Engineer: The target is a lipocalin-like domain-containing protein from Flavobacteriales.

Target sequence: MKYLTTLIVLLVLNTDSNFDYKKLIGTWSRKSIANTKDTGVFIFKSDSTASFEVRKANTDNLIAGMTGPYSILKSKGILKVTMLGKEKTFKIIKLSQDTLTFTNVTENKEAQTFVRSK

Starting nanobody sequence: QLQLVETGGGLVKPGGSLRLSCVVSGFLLSSYAMAWVRQAPGKELEWVSSIDSYNGFIYYEDSVKGRFTISTDNAKNTLYLQMSSLKPEDTAVYYCARLDFKDFDALIIHWGQGTQVTVSS

The predicted pose of the binder on its target:
């Protein structure tokens, strides 16, 4: 009983990570719920560098941003992003051509969904 | 304790210059993106400039490009805004701000108390 329960949990975690991770590369956008005037933009490059930008909703002007390394633990679908020396850890829930969805693994928050742009 | 203290505001004639300073404590400047934000009387907050000194990212609002320069001195834990060719429309309270991109879900801003800049004949 004990070993069977452990095995089922491990199998579920592994099956939740079967994505084509090459699709992560590119530019992803999301409107802020608290501020419908501004857009959050995530950019993942093939050199393992990520950027997060805030852009004015009506002009697409860059307001603020930061850059840092990212990595993926593909066996578990874990995305790690380090910016300004601070590492954040996410679980990828969906990754397709047009949709990226992830959750923060350390907080009980709703998943964040980005849509591919360009 | 986290503090952001702005100084250097004052009254200046059109075409003049001012240098604003923001001394921070309770955190390292190099660990956060920083910004200058202003509010003119009866107006909404307006982004002026931001900097990520770790990666060299700098942003300027179009109305201040070529006239304002944002910079940091990490040894002094101080953020600067050098303002030149000042215009009456630059009159505002200027705030130093620390930016926290809270898990890429929201932008949380910690404010200083502000310093008044008045550009008038």
């Amino acid at each position: 009983m004990k070993y069977l329960t452990t095995l089922i949990v491990l199998l579920v975690l592994n099956t939740d990570s079967n994505f084509d991770y090459k699709k992560l590369i590119g530019t992803w956008s999301r409107k802020s719920i608290a501020n419908t005037k501004d857009t959050g933009v995530f950019i993942f490059k093939s050199d393992s560098t990520a950027s997060f930008e805030v852009r004015k909703a009506n002009t697409d002007n860059l307001i603020a941003g930061m850059t840092g390394p990212y990595s993926i633990l593909k066996s578990k679908g874990i995305l790690k992003v380090t910016m300004l020396g601070k590492e954040k850890t996410f679980k990828i829930i969906k990754l397709s051509q047009d949709t990226l969805t992830f959750t923060n693994v350390t907080e009980n928050k709703e998943a964040q969904t980005f849509v591919r742009s360009k | 304790q986290l503090q952001l203290v702005e100084t250097g505001g004052g009254l200046v004639k059109p075409g003049g210059s001012l240098r604003l300073s923001c001394v921070v404590s309770g955190f390292l400047l190099s660990s956060y993106a920083m910004a200058w934000v202003r509010q003119a009387p009866g107006k909404e907050l307006e982004w002026v400039s931001s900097i990520d000194s770790y990666n060299g990212f700098i942003y300027y609002e179009d109305s201040v490009k070529g006239r304002f320069t944002i910079s940091t001195d990490n040894a002094k834990n101080t953020l600067y805004l050098q303002m030149s060719s000042l215009k009456p429309e630059d009159t505002a309270v200027y705030y130093c701000a620390r930016l926290d991109f809270k898990d890429f879900d929201a932008l949380i801003i910690h404010w200083g108390q502000g310093t008044q800049v008045t550009v008038s004949s």

Analyst: All the structures and binding outcomes here are computed, not measured.

Engineer: With each chain numbered sequentially, the first design puts leucine in place of Asp105 in the binder's CDR3. The aspartate forms a salt bridge with target Arg30 and rests against Gln112. Should this mutation be avoided?

Analyst: Yes, predicted binding drops. The variant cannot be placed reliably, so its contacts are unknown, but losing the charge pair is a plausible cause. The starting design remains our template.

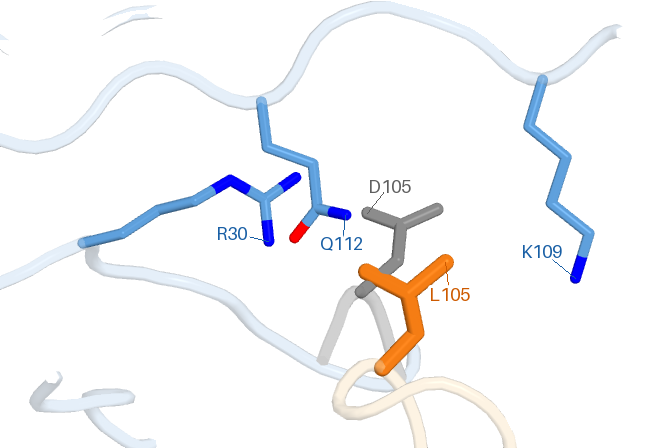
Leucine (orange) in place of binder Asp105 (gray), with target Arg30, Lys109 and Gln112 in blue. Only one of the repeated predictions is pictured each time, with dashes for its possible hydrogen bonds; the text goes by what most predictions agree on, which may be fewer bonds.

Engineer: In CDR2, Tyr59 lies against target Leu62. Does glutamine in place of Tyr59 gain or lose affinity compared with the template?

Analyst: Neither; predicted affinity is about the same. Glutamine still reaches Leu62, and binder Ser50 picks up target Ala64, so the aromatic ring seems dispensable. The template keeps tyrosine.

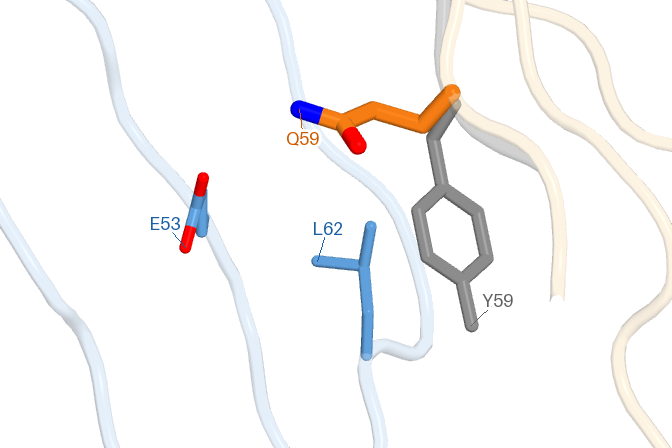
Glutamine in place of Tyr59, with the old binder laid onto the new pose, beside target Glu53 and Leu62.

Engineer: Asn55 in CDR2 touches target Thr67 and hydrogen-bonds to its backbone. With glycine in place of Asn55, does the binder hold on any differently?

Analyst: Yes, it is predicted to hold on far better. Glycine only grazes Thr67, but binder Phe57 now meets target Glu53 and Met66, and binder Ser50 meets target Ala64. Glycine's small size and backbone freedom probably let the loop settle closer. This becomes the template.

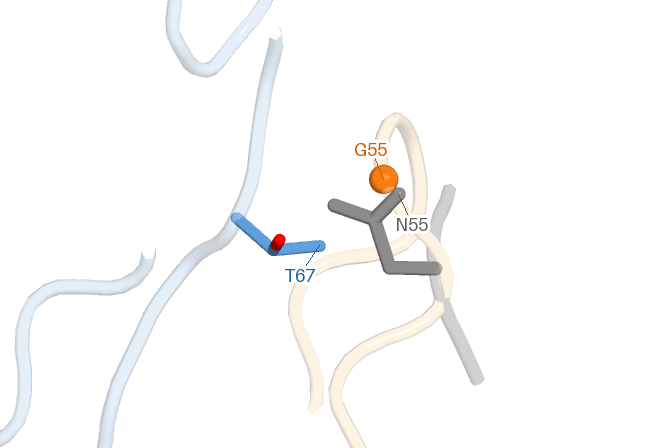
Glycine in place of Asn55, with target Thr67.

Engineer: Phe104 in CDR3 sits among target Phe42, Phe52, Met66, Val81, Met83 and Phe90. What is the predicted effect on binding of methionine in place of Phe104?

Analyst: Decline. Methionine only brushes Phe42, Phe52 and Met83. The pose shifts, with binder Trp47 gaining contacts while Ser50 and Asp52 lose some. A flexible chain likely fills this hydrophobic pocket less well than a broad ring, so phenylalanine stays.

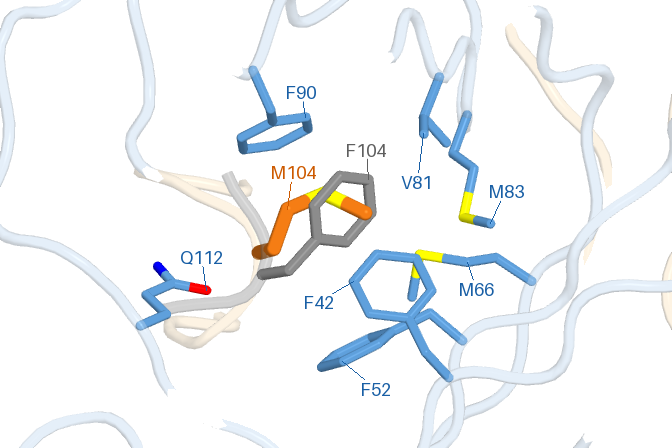
Methionine in place of Phe104, with target residues including Phe42, Phe52, Met83 and Phe90.

Engineer: Ser30 in CDR1 is just within reach of target Leu84. True or false: isoleucine in place of Ser30 would favor binding.

Analyst: True, by the prediction, and isoleucine joins the template. It too only skims Leu84. Target Lys88 now lies against binder Phe104 instead of Asp103, and binder Asp105 loses its salt bridge to target Arg30. These contacts don't clearly explain the gain.

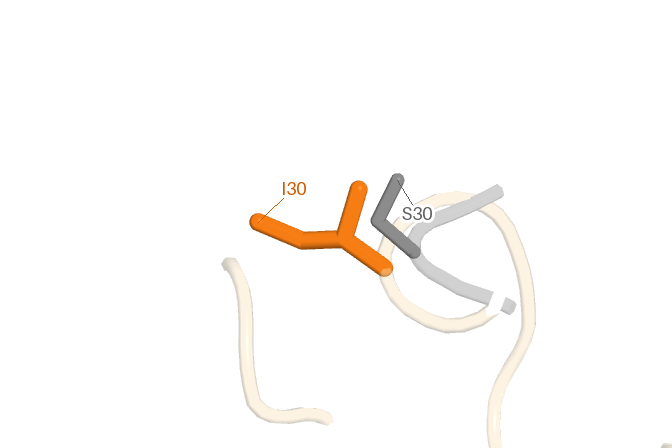
Isoleucine in place of Ser30, with no target residue close enough to draw.

Engineer: Leu28, also in CDR1, makes no consistent contact with the target. Should threonine in place of Leu28 be avoided?

Analyst: Not necessarily; it is predicted to be neutral. Threonine makes no lasting contact either, which suggests the position lies outside the interface. The template keeps leucine.

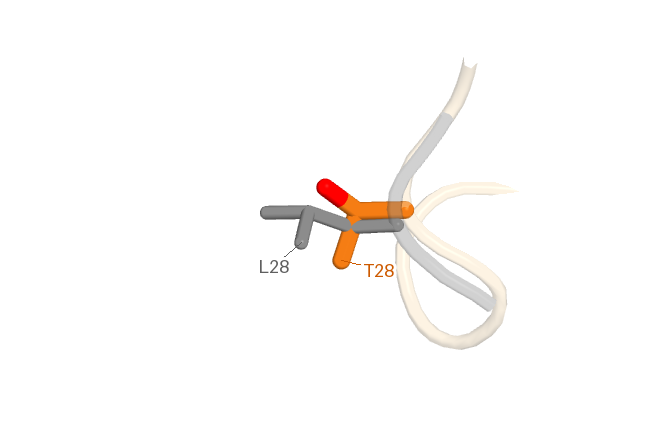
Threonine in place of Leu28, with no target residue near enough to show.

Engineer: Leu99 in CDR3 lightly touches target Ala64. Explain whether valine in place of Leu99 gains or loses affinity.

Analyst: It gains predicted affinity. Valine sits against Ala64, and binder Asp105 forms a salt bridge with target Lys109, although binder Ser50, Phe57 and Tyr59 give up contacts along target Leu62 to Ala64. The shorter branched side chain may fit the space better. Valine is carried forward.

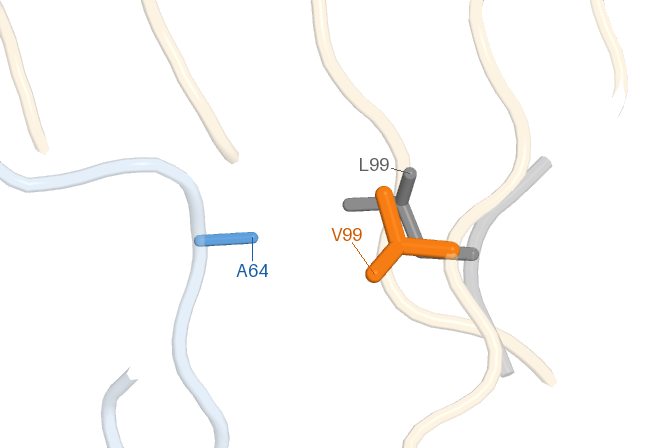
Valine in place of Leu99, with target Ala64.

Engineer: Ala106 in CDR3 grazes Ile33 and Ala34 in a target loop. If we swap in glutamate in place of Ala106, does the binder's hold change?

Analyst: Yes, its modelled hold weakens. Glutamate finds no stable partner, and the pose shifts: binder framework residues Leu45 and Trp47 gain backbone hydrogen bonds, while binder Ser50 and Asp52 lose contacts. A long, charged side chain probably suits these nonpolar neighbors poorly. Alanine stays.

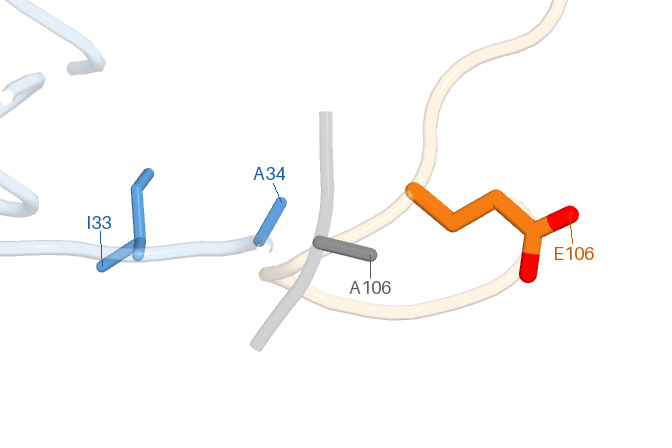
Glutamate in place of Ala106, with target Ile33 and Ala34.

Engineer: Asp52 in CDR2 contacts target Met66 and Leu84 and hydrogen-bonds to the backbone of Thr67. Give me a verdict on isoleucine in place of Asp52.

Analyst: Decline, and the predicted drop is large. No dependable pose emerges, so the reason is uncertain. Isoleucine might seem to suit the two hydrophobic neighbors, but its side chain cannot make the hydrogen bond, which may anchor the loop. Aspartate stays.

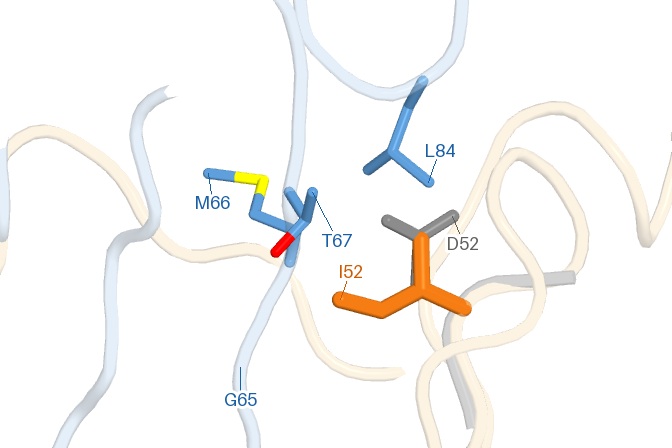
Isoleucine in place of Asp52, laid onto the earlier design's pose, with target Gly65, Met66, Thr67 and Leu84.

Engineer: Binder Tyr59 still rests on target Leu62. True or false: relative to the template, threonine in place of Tyr59 would favor binding.

Analyst: False; it is expected to disfavor binding. Threonine keeps the Leu62 contact and CDR2 gains others, but binder Val99, Phe104 and Asp105 lose target Ala64, Lys88 and Lys109, respectively. Since glutamine is tolerated on an earlier template, length or branching may matter more than aromaticity. Tyrosine stays.

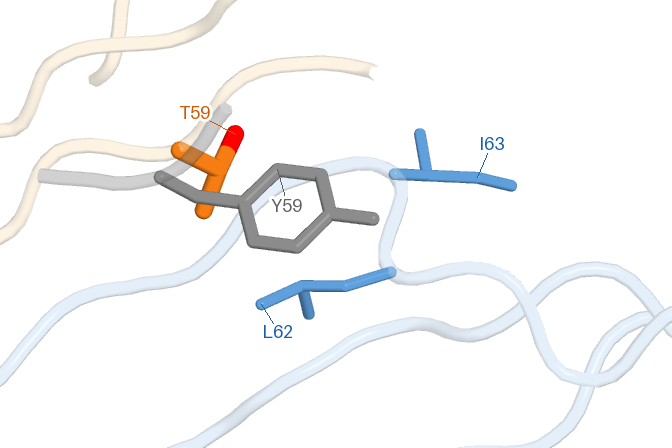
Threonine in place of Tyr59, with target Leu62 and Ile63.

Engineer: Leu107 in CDR3 nestles against Val54 and Ile63 on the target's strands. Does phenylalanine in place of Leu107 gain or lose affinity?

Analyst: It loses a great deal of predicted affinity. The residue keeps Val54, leaves Ile63, and reaches target Ser32, Asp38, Thr39, Gly40 and Phe52. Meanwhile binder Asp52, Phe57 and Asp103 lose their links to target Thr67, Glu53 and Phe90. The ring's bulk seems to win local contacts by unseating other parts of the binder. The template is unchanged.

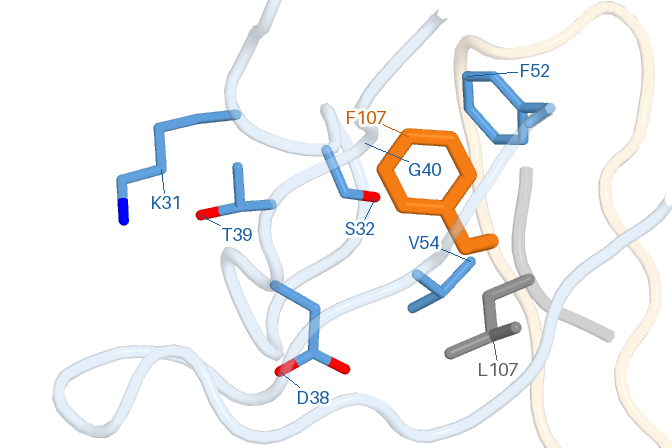
Phenylalanine in place of Leu107, with target residues including Ser32, Asp38, Phe52 and Val54.

Engineer: With valine in place of Leu107, that same neighbor of target Val54 and Ile63, does the binder hold on any differently?

Analyst: Yes, its predicted hold is far weaker. Valine loses both contacts and merely brushes target Ala64. It appears too short where phenylalanine appears too bulky, so leucine stays.

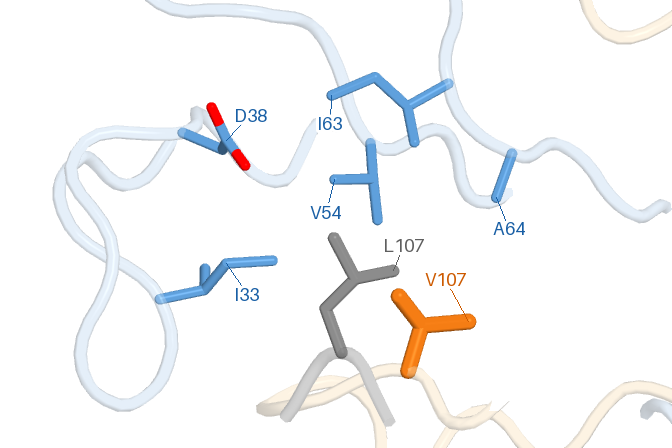
Valine in place of Leu107, with target Ile33, Asp38, Val54, Ile63 and Ala64.

Engineer: Lys102 in CDR3 makes only glancing contact with target Lys88. Sum up the binding consequence of glutamate in place of Lys102.

Analyst: Decline, predicted to be steep. Glutamate has no regular partner, and binder Ser50, Asp52 and Phe57 lose contacts, though Trp47 gains one. Another negative charge beside binder Asp103, which is already near target Glu107, may be unfavorable, but the contacts alone don't settle it. Lysine stays.

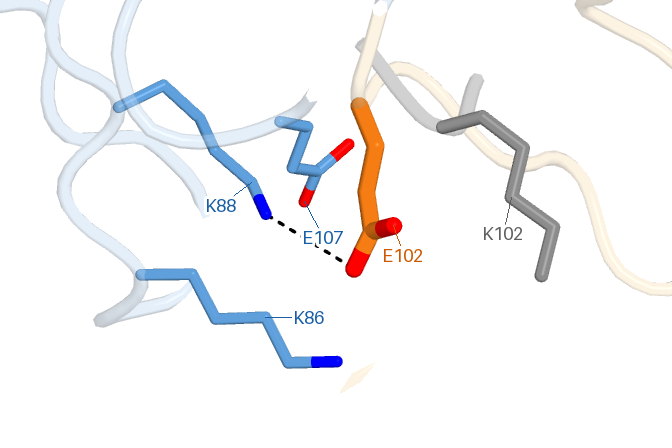
Glutamate in place of Lys102, with target Lys86, Lys88 and Glu107.

Engineer: Binder Ile30 skims target Leu84. True or false: methionine in place of Ile30 would favor binding.

Analyst: False; computed binding is essentially unaffected. Methionine skims Leu84 too, and new backbone hydrogen bonds from binder Asp105 and Leu107 to target Ala34 and Asn35 bring no clear benefit. Either hydrophobic residue seems acceptable, and the template keeps isoleucine.

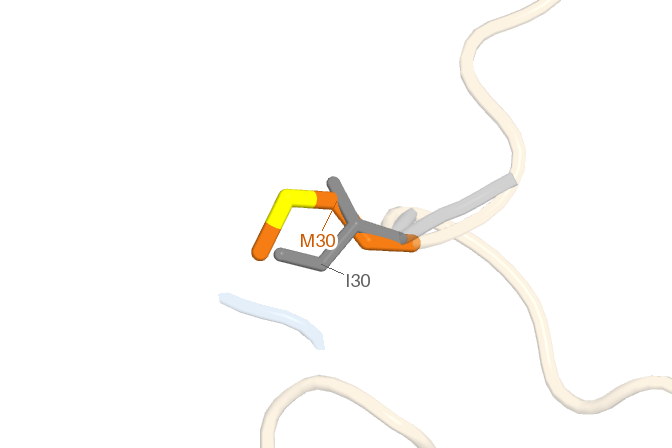
Methionine in place of Ile30, with no target residue close enough to draw.

Engineer: In this template, binder Asp105 forms a salt bridge with target Lys109. Should serine in place of Asp105 be avoided?

Analyst: Yes, predicted binding drops sharply. Serine makes only faint contact with target Arg30, Ile33, Ala34 and Gln112, and binder Phe104 loses target Lys88. Together with the leucine result, this suggests the position needs negative charge and that polarity alone is not enough. Aspartate stays.

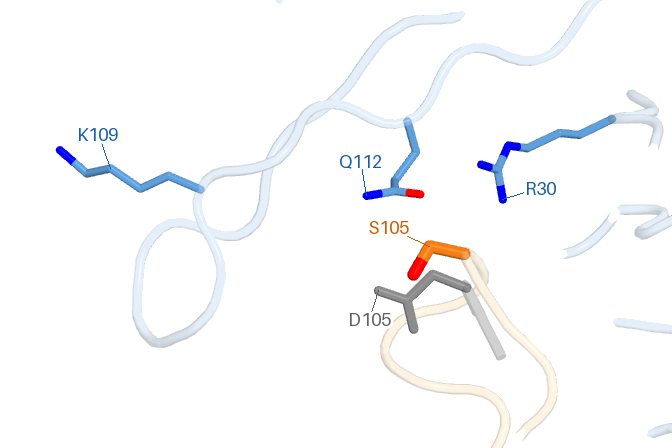
Serine in place of Asp105, with target Arg30, Lys109 and Gln112.

Engineer: Binder Gly55 just reaches target Thr67. Explain whether alanine in place of Gly55 gains or loses affinity against the template.

Analyst: It loses modelled affinity. Alanine rests against Thr67, but binder Phe57 comes away from target Glu53 and Met66. Those contacts are also missing with asparagine here, so even a methyl group may prop the loop away from the target. Glycine stays.

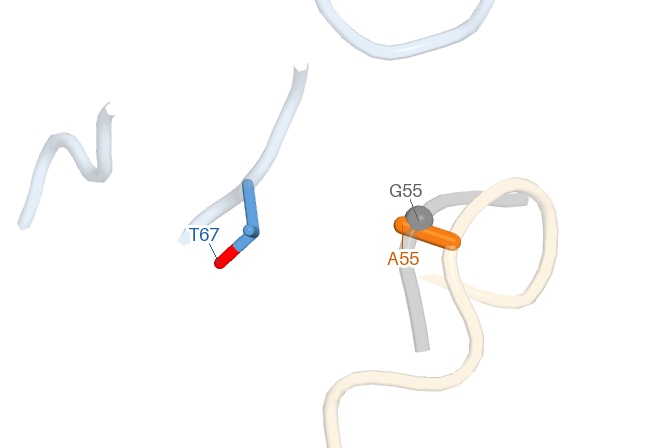
Alanine in place of Gly55, with target Thr67.

Engineer: Tyr54 in CDR2 lies against Leu84 and Gly85 in a target loop. If we put serine in place of Tyr54, does the hold change?

Analyst: Yes, the binder is predicted to hold on far less well. Serine makes no sustained contact, and binder Ser50, Phe57 and Asp103 lose target Ala64, Glu53 and Phe90. The large ring probably braces the binder against that loop, so tyrosine stays.

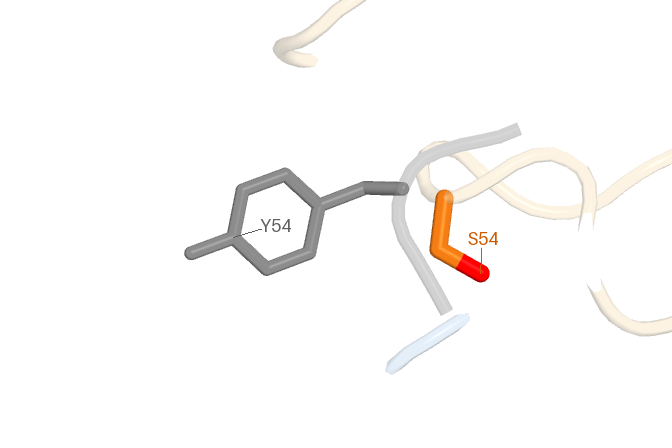
Serine in place of Tyr54, with the old binder laid onto the new pose and no target residue close enough to draw.

Engineer: Ser50 in CDR2 sits against target Ala64. Which verdict describes binding with methionine in place of Ser50?

Analyst: Decline, by a wide predicted margin. Methionine covers target Ala64 and Gly65, but binder Phe57 and Asp103 lose target Glu53 and Phe90, and binder Asp105 switches from target Lys109 to Arg30. There is likely too little room against this strand for a long side chain. Serine stays.

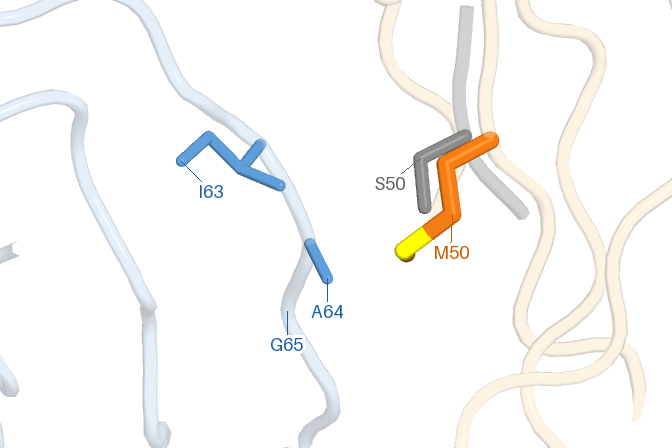
Methionine in place of Ser50, with target Ile63, Ala64 and Gly65.

Engineer: Tyr32 in CDR1 brushes target Leu84 and Lys86. True or false: alanine in place of Tyr32 would favor binding.

Analyst: False; it is predicted to disfavor binding. Alanine has no persistent contact, and the binder adopts a different pose. Tyrosine may help support the binding loops, though its light contacts don't establish that. It stays in the template.

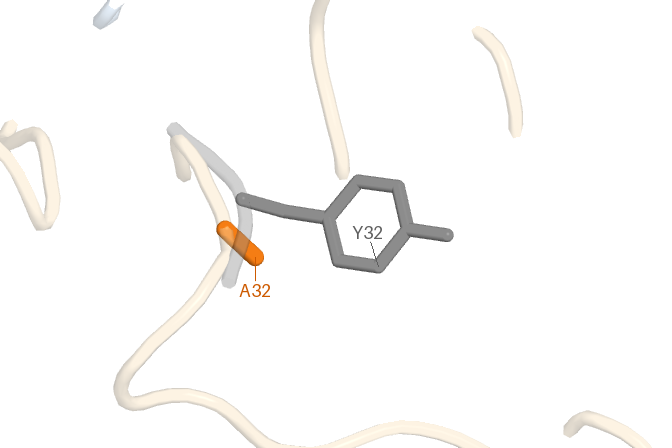
Alanine in place of Tyr32, with the old binder laid onto the new pose and no target residue near enough to show.

Engineer: Which design comes out best overall?

Analyst: The one with isoleucine in place of Ser30, glycine in place of Asn55 and valine in place of Leu99. It is predicted to bind far better than the starting design, and its interface is modelled with confidence.

Final sequence: QLQLVETGGGLVKPGGSLRLSCVVSGFLLISYAMAWVRQAPGKELEWVSSIDSYGGFIYYEDSVKGRFTISTDNAKNTLYLQMSSLKPEDTAVYYCARVDFKDFDALIIHWGQGTQVTVSS

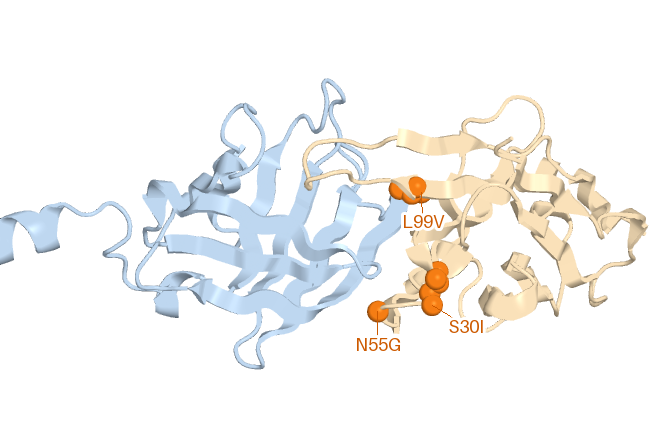
The whole final complex, with the target in pale blue, the binder in pale orange and the side chains that differ from the start as orange spheres.

Engineer: What does this target want from a binder?

Analyst: The predictions favor a CDR3 that sets well-fitted hydrophobic side chains against the target's strands. That means an aromatic Phe104 in the pocket lined by target Phe42, Phe52, Met66 and Phe90, a compact Val99 on target Ala64, and a medium-sized Leu107 on target Val54 and Ile63. Around these, they favor an acidic Asp105 near target Lys109, and lysine over glutamate at binder position 102. Binder Phe101 also covers the strands and Asp103 pairs with target Lys88 and Lys109, though neither is varied here.

In CDR2, they favor a small Ser50, a hydrogen-bonding Asp52, a large Tyr54 against target Leu84 and Gly85, and glycine at 55, which seems to let binder Phe57 settle. Binder position 59 accepts tyrosine or glutamine better than threonine. In CDR1, they favor a hydrophobic residue at 30 and tyrosine at 32, for less clear reasons.

They argue against added bulk at binder positions 50, 55 and 107, smaller side chains at 32, 54, 104 and 107, glutamate at 102 or 106, and removing the aspartates at 52 or 105. Extra contacts at a mutated residue can accompany weaker predicted binding, so judge each mutation by what happens across the whole interface.